User: The target is a C40 family peptidase from Bacilli, possibly a single domain of it.

Target sequence: MDGGNFHYGELISEYIGGSGANISGDFKIVLAEIEKYQGWPYKWGGKSPTQGFDCSGLTSWGLKQIGIDLPSYALSQYELTEPIDPSQAQPGDLIFFKGTYQSPDHISHVGFYIDENTMYDSENAGIGYHSWKTPYWQQHFAGIHRVKR

Starting binder sequence: LSPRHRRARDEDERLLREIAERLGIRPFGIEPNIAESEHDDDDDGLVYRGHTMRIDRREVTPAQLARLRRRVMEEVGPDVMIDVEDR

A model of the two together, with the target as the first chain:
């Protein structure tokens, strides 16, 4: 059984593509990579598997796997990507937040949009799938942006 | 750091110290995360980007650590690094 590659790919497809996900092939590659780190603790300044990951380090690393280079800094990722109407969001868009600590900057947190209830991000609770529809995350929501290839 | 970044740093540190005290946890460090600014208009080119709490694994139970993570999320936010180390 060649369980490593195809087994993981099938699990990712089943998880997100079950009944309604329209996941691009590129984002499937990103998810396959970053799901390896699910459950890992938040690591400030981290942007690689050797270092660990903070919020923007995870998104930067994930996009690097498909040849997209974004800085490992949430505000820069926000400024370098195109705003999308949230009703048009697709898996693989970036979801941004403000004030997730006493931040003087407009943007303080970023993750991958997965669906209307779920993001994939690195945060204090660890790397993984998290709801962005809780009152906290909704209060801090700052937009959804699309990565330009 | 600019005055606004110093105020932000000091407020979060105060909150984190209070949380730790309430839970009976003694971090061996509560340190601001400081980075170089990507914007040239900051006073000294440095910006505050949250805190790291440094915890000796032998001085905290799993239950205390879970409470710490929950309280920190609720009162400060999701971008505090909680670094549990073997000392």
């Amino acid at each position: 059984m060649d369980g490593g590659n195809f087994h993981y790919g099938e699990l990712i497809s089943e998880y997100i593509g079950g009944s309604g996900a329209n996941i691009s092939g590129d984002f499937k590659i990103v998810l396959a990579e970053i799901e390896k780190y699910q459950g890992w603790p938040y690591k400030w300044g981290g942007k690689s598997p050797t270092q660990g990951f903070d919020c923007s380090g995870l998104t930067s690393w994930g996009l690097k796997q498909i040849g997209i280079d974004l800085p490992s800094y949430a505000l820069s990722q926000y400024e370098l990507t195109e705003p999308i109407d949230p009703s048009q969001a697709q898996p693989g868009d970036l979801i941004f937040f403000k004030g997730t600590y006493q931040s003087p900057d407009h943007i303080s947190h970023v993750g991958f949009y997965i669906d209307e209830n779920t993001m994939y991000d690195s945060e204090n609770a660890g790397i993984g799938y998290h709801s962005w529809k809780t009152p906290y995350w909704q209060q801090h929501f700052a937009g959804i942006h699309r990565v330009k290839r | 750091l600019s005055p606004r970044h110093r105020r932000a740093r000091d407020e979060d540190e105060r909150l984190l110290r209070e949380i730790a005290e309430r839970l009976g946890i003694r971090p061996f460090g509560i340190e601001p995360n400081i980075a170089e600014s990507e914007h040239d208009d900051d006073d000294d080119g440095l910006v505050y980007r949250g805190h790291t709490m440094r915890i000796d694994r032998r001085e905290v139970t799993p239950a205390q650590l879970a409470r710490l993570r929950r309280r920190v999320m609720e009162e400060v936010g999701p971008d505090v690094m909680i670094d549990v180390e073997d000392r």

All structures and binding outcomes discussed here are computed predictions, not measurements.

Were the binder to carry E38D/V80G, how would it fare against the starting template?

Advisor: Likely far worse. Binder E38, in a loop, rests against target Y73 and hydrogen-bonds to S76, while binder V80, in strand 3, grazes target N124. The variant has no reliable predicted placement. A shorter acid may lose reach and glycine may loosen the strand, but the two effects cannot be separated.

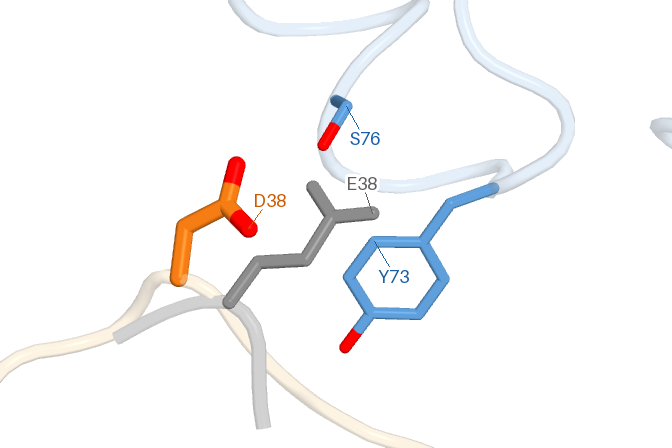
E38D is shown near target Y73 and S76, with the old side chain gray, the new one orange and target residues blue. Throughout, dashed lines are the polar contacts of just the one model drawn; the text counts only contacts that most of the models share.

User: Should I expect A35Q/V80A to boost binding?

Advisor: No, expect a large decline. Binder A35, in strand 1, lightly touches target W44, and the variant finds no dependable binding position. Both rounds so far shrink binder V80, which might support the fold, though neither isolates it.

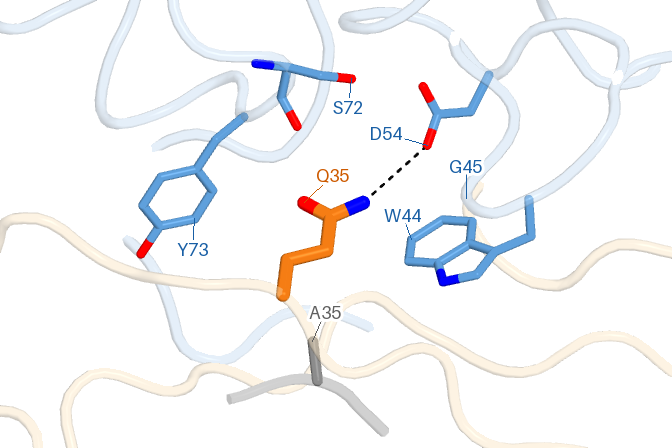
A35Q is shown with target W44, G45, D54, S72 and Y73.

User: Should I prioritize A8T when choosing binders to make?

Advisor: There is no particular reason to, as predicted binding is about the same. In helix 1, binder A8 lies against target Q102 and P104. Threonine keeps the Q102 contact and hydrogen-bonds to its backbone but leaves P104, while binder P78 gains target H109. The exchange appears even, and the template stays.

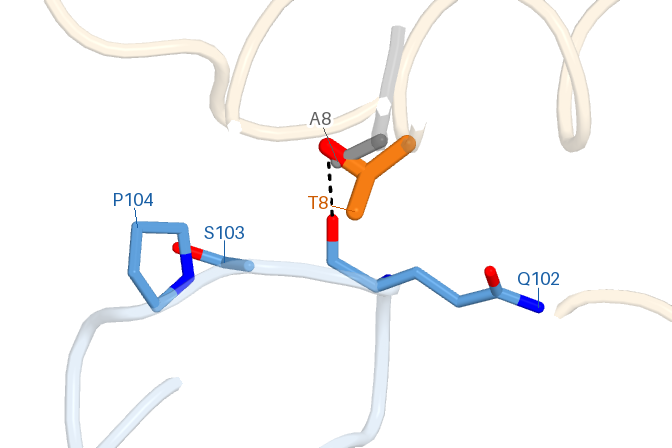
A8T is shown beside target Q102, S103 and P104.

User: How would a binder with D12V/G77T fare?

Advisor: Far worse, by prediction, with no trustworthy placement. Binder D12, in helix 1, hydrogen-bonds to the backbone of target Q102, which valine's side chain cannot do. Binder G77 sits in a loop skimming target T100, N124 and Y136, where threonine may fit poorly. Either change could be responsible.

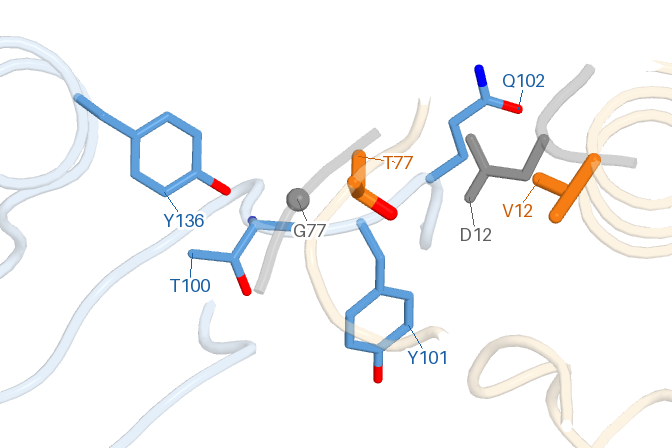
G77T and D12V are shown with target T100, Y101, Q102 and Y136.

User: Is Y48V likely to strengthen binding?

Advisor: Yes, a boost is predicted. Binder Y48, in strand 2, leans on target Y101, whereas V48 uses its backbone to hydrogen-bond to target Q102. Binder A35, R49 and P78 gain contacts with target W44, Y101 and H109 respectively, while binder E11 and D12 let go of Q102. Removing the bulky ring may let the binder settle more closely. Y48V enters the template.

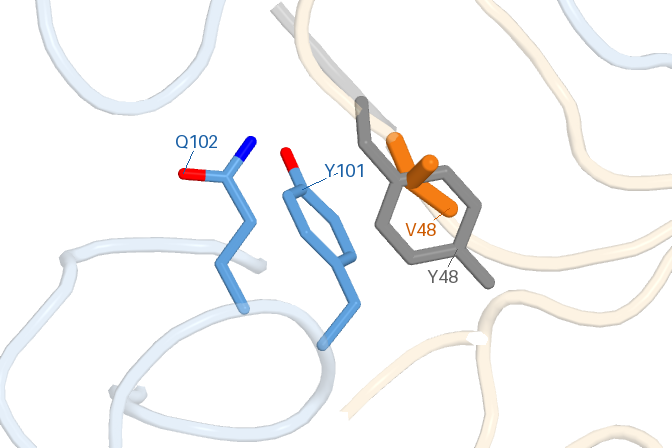
Y48V is shown beside target Y101 and Q102.

User: Does M73R/D79N deserve priority?

Advisor: Yes, predicted binding rises. In helix 2, binder M73 lies against target Y136 and W137. Arginine leaves Y136 but keeps W137, reaches target H130, forms a salt bridge with E123 and hydrogen-bonds to the S131 backbone. Its own backbone bonds to W137.

In the binder's loop, N79 keeps aspartate's hydrogen bonds to target T100 and H109, trading the one to Y42 for the S108 backbone. Binder R69 and V72 also gain contacts around target N124. Arginine's long, charged side chain seems suited to an acid among aromatic rings, but neither change can be credited alone. Both join the template.

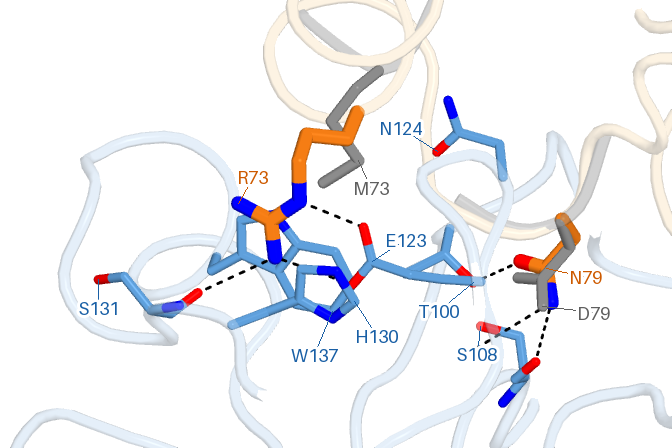
M73R and D79N are shown with target T100, S108, E123, N124, H130, S131 and W137.

User: How would N33Y/R49M compare with that template?

Advisor: It is predicted to be far worse. Binder N33, in strand 1, touches target W44. Binder R49, in strand 2, lies against target W44, Y73 and Y101 and hydrogen-bonds to Y73. The variant cannot be placed with confidence, perhaps because methionine lacks arginine's hydrogen-bond donors or because tyrosine crowds W44.

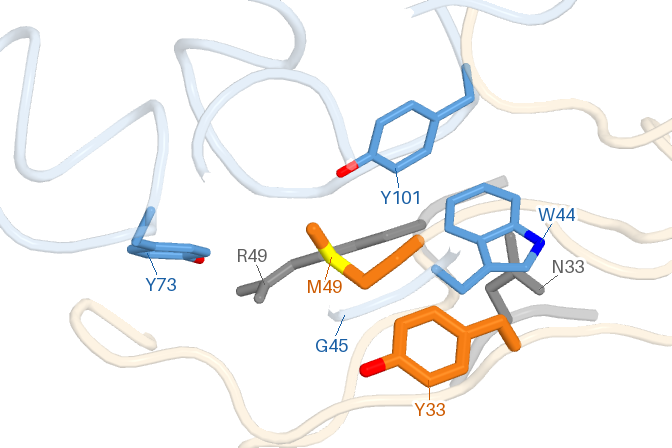
R49M and N33Y are shown with target W44, G45, Y73 and Y101.

User: Should I expect a gain from N33D/I34V?

Advisor: No, expect a steep decline. In strand 1, binder N33 contacts target W44 and binder I34 brushes it, but neither replacement keeps a lasting contact. Binder R49 loses target Y73 and binder R69 loses a bond to target N124, although binder V48 gains contact with target Q102. A negative charge may sit poorly beside the tryptophan, but this round does not isolate it.

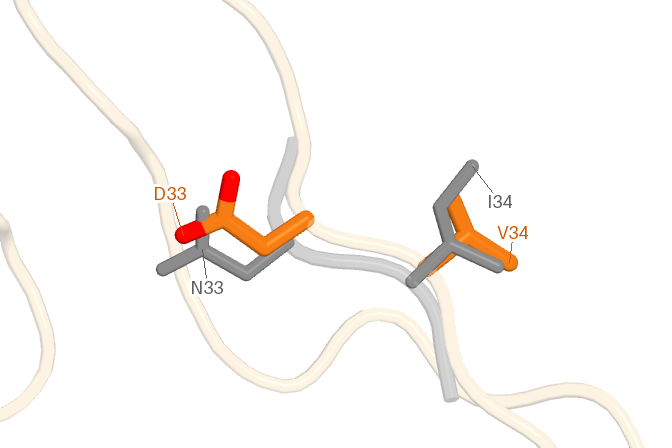
N33D and I34V are shown with the old binder laid onto the new pose, and no target residue near enough to draw.

User: Should G77V be high on my list?

Advisor: No, predicted binding falls sharply. Valine replaces the loop glycine's glancing contacts with packing against target Y101, but binder E74 loses target T134 and binder P78 loses target H109. The loop may need glycine's small size or backbone freedom, which would also fit the earlier threonine variant.

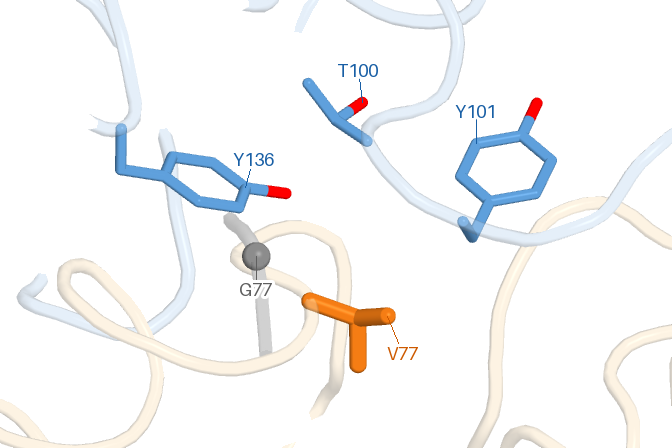
G77V is shown with target T100, Y101 and Y136.

User: Were the binder to carry I34K, how would it do?

Advisor: Likely on par with the template. Isoleucine and lysine both only graze target W44 from strand 1, suggesting this side chain contributes little to the interface. The template keeps I34.

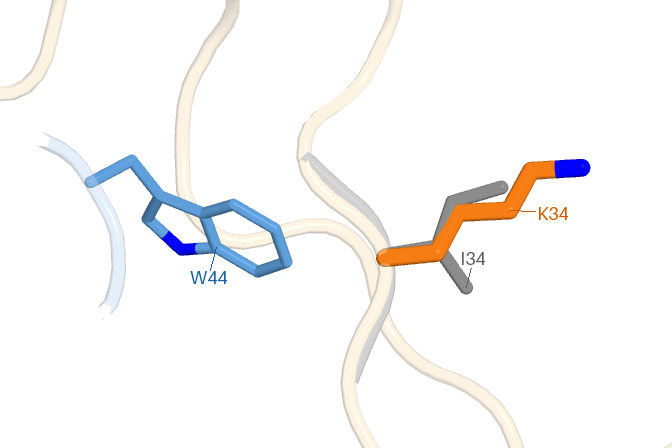
I34K is shown near target W44.

User: Would E74G boost binding?

Advisor: No, a large decline is expected. Binder E74, in helix 2, touches and hydrogen-bonds to target T134, whereas glycine merely skims target Y136. Binder R49 loses its bond to target Y73, and binder R69 loses contacts with target N124 and A125. Besides removing a side chain, glycine may destabilize the helix.

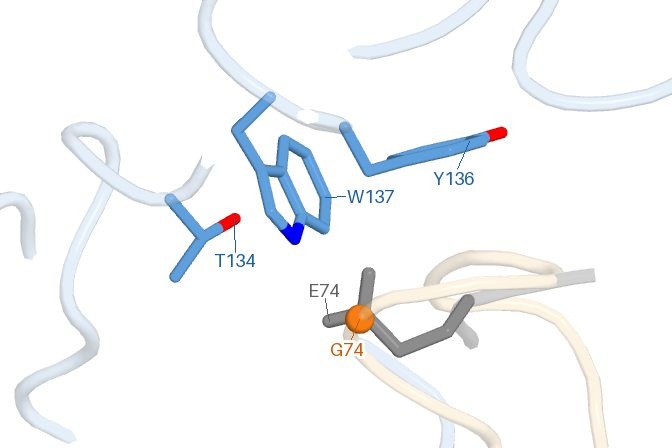
E74G is shown with target T134, Y136 and W137.

User: Should I prioritize V48F/V76A?

Advisor: No, modelled binding falls. Binder F48 makes only faint contact with target Y101, Q102 and P104. In helix 2, binder A76 lacks the backbone hydrogen bond that V76 makes to target Y136. Binder G77 and N79 gain contacts while R49 and R69 lose some. Restoring a ring at 48 may undo the earlier benefit, though V76A could matter too.

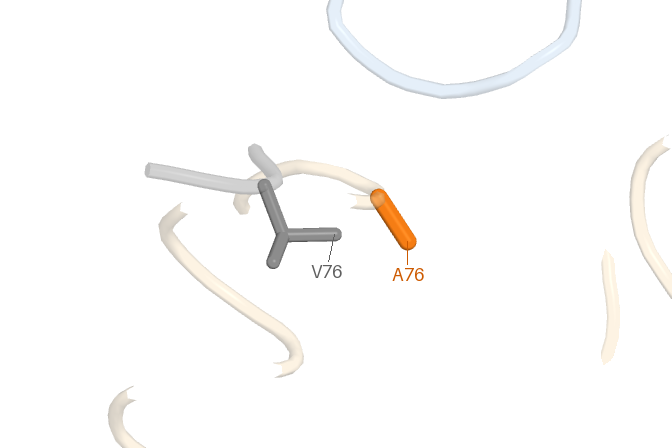
V76A is shown with no target residue close enough to draw.

User: How would V72P/R73L fare against the template?

Advisor: Likely far worse, and no reliable complex emerges. In helix 2, binder V72 rests on target N124 and binder R73 pairs with target E123. Proline tends to disrupt helices and leucine cannot form a salt bridge, so either is a plausible cause.

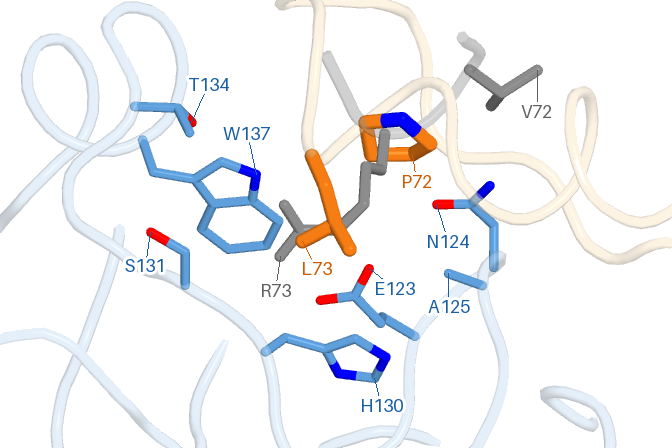
R73L and V72P are laid onto the earlier design's pose, near target E123, N124, H130 and W137.

User: Can I expect tighter binding from A35Y?

Advisor: No, expect it to be much weaker. In the template, binder A35 sits directly against target W44, and with tyrosine the binder's position becomes uncertain. This site on strand 1 probably lacks room for a large ring.

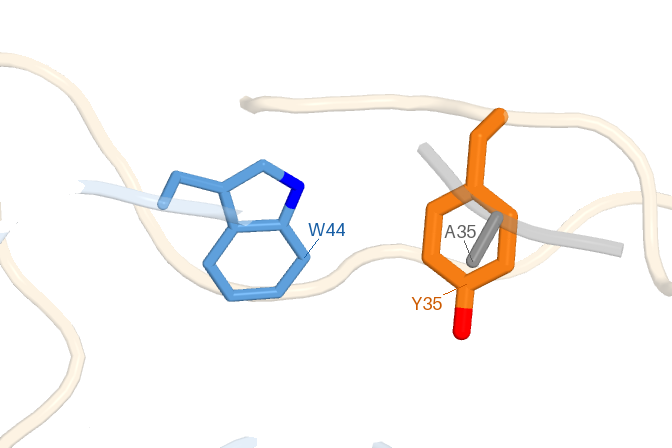
A35Y is shown beside target W44.

User: Is D12S/R69K worth prioritizing?

Advisor: No, predicted binding drops steeply. In the current template, binder D12 hydrogen-bonds to target Q102, which serine hardly reaches. In helix 2, binder K69 keeps its backbone bond to target N124, but lacks arginine's bond to the N124 backbone and its contact with A125. Binder R73 and E74 also lose bonds to target W137 and T134. Both shorter side chains may lack reach, and their shares are unknown.

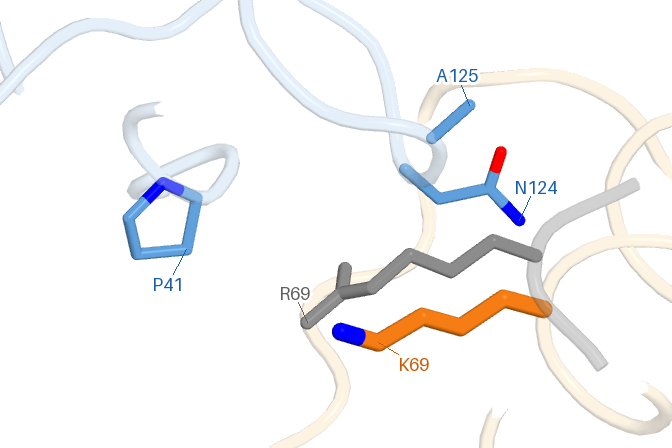
R69K is shown with target P41, N124 and A125.

User: Were the binder to carry A35Q/R73Y, how would it compare?

Advisor: Likely far worse. Binder position 35 shifts from target W44 to target Y73. The binder's new tyrosine hydrogen-bonds to target E123 without a salt bridge, and meets target Y8 and I12 instead of H130 and W137. Binder R69, V72 and E74 lose contacts, suggesting that helix 2 is displaced by one change or both.

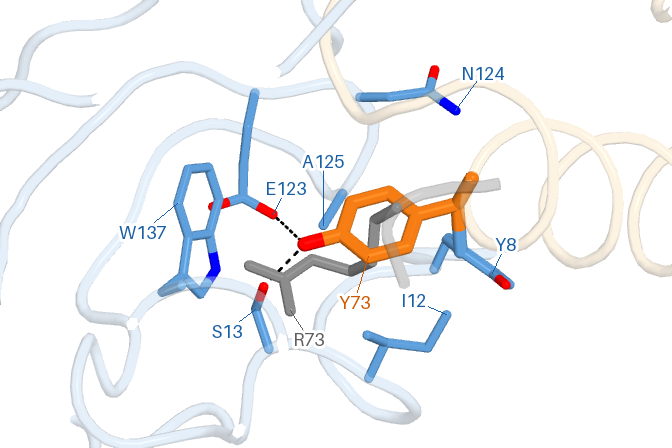
R73Y is shown with target Y8, I12, E123, N124 and W137.

User: Should I expect G50F/M81F to improve binding?

Advisor: No, expect a large loss, with no convincing placement. Binder G50, in strand 2, just reaches target Y101, and binder M81, in strand 3, lies along target Y42, K43 and W44. Either new ring might crowd this aromatic surface or disturb the binder's sheet.

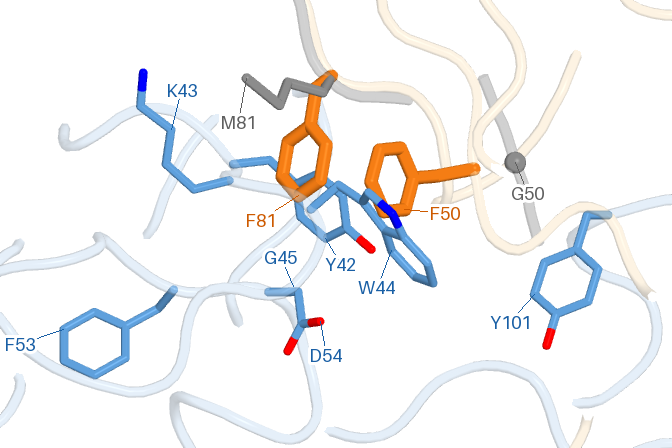
M81F and G50F are laid onto the earlier design's pose, near target Y42, K43, W44 and Y101.

User: Should I give H5N/M81E priority?

Advisor: Yes, predicted binding rises. Binder E81 keeps methionine's contacts with target Y42 and K43, adds a salt bridge to K43, and replaces packing against W44 with a hydrogen bond to its backbone. Binder position 5, in helix 1, has no persistent target contact before or after. Glutamate's charge pairing is therefore the likelier explanation, though it is not tested alone. Both changes enter the template.

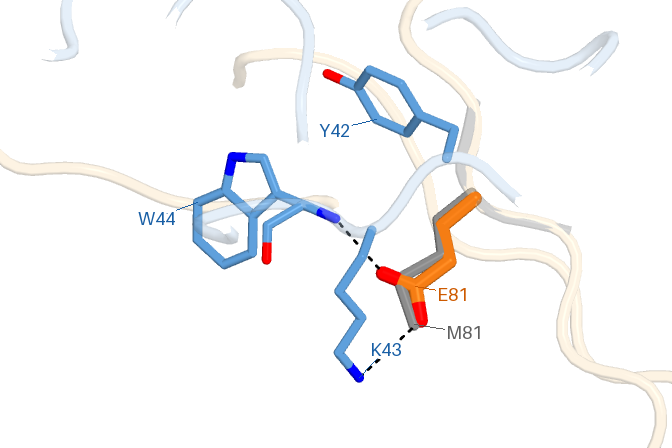
M81E is shown with target Y42, K43 and W44.

User: Which design comes out best overall?

Advisor: The one carrying H5N/Y48V/M73R/D79N/M81E. It is predicted to bind far better than the starting design, with a confidently modelled interface.

Its sequence is: LSPRNRRARDEDERLLREIAERLGIRPFGIEPNIAESEHDDDDDGLVVRGHTMRIDRREVTPAQLARLRRRVREEVGPNVEIDVEDR

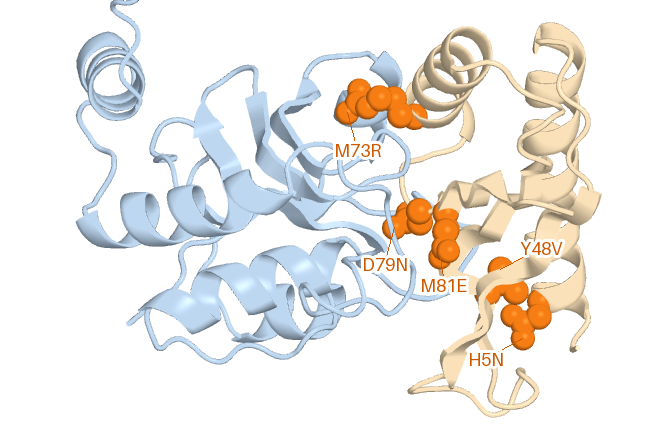
The whole final complex is shown with the target pale blue, the binder pale orange and side chains that differ from the start as orange spheres.

User: What does this target want from a binder?

Advisor: The predictions favor an interface built around helix 2 and the following loop. Binder R73 pairs with target E123 while lying against H130 and W137, and binder R69 and V72 hold target N124. Binder P78 nestles among target T100, H109, E123 and W137, and binder N79 offers a small polar group to target T100 and the S108 backbone. Glycine is favored at binder position 77, and glutamate over glycine at 74, although the latter's contact with target T134 does not feature in the final interface.

On the binder's strands, the predictions favor an acid at 81 facing target K43, arginine at 49 reaching target Y73, Y101 and D105, and valine over tyrosine at 48. Near target W44 they favor the binder's compact N33 and A35. Binder positions 8 and 34 tolerate threonine and lysine, respectively, without gain.

The clearest things to avoid are a large ring at binder position 35, a branched side chain at 77 and glycine at 74. The predictions also disfavor variants that replace the binder's arginines at 49, 69 or 73, shrink V80, put proline in helix 2 or add rings at 50 and 81. Those lessons come from paired changes, as do the preferences at 33, 73, 79 and 81, so each is less certain on its own.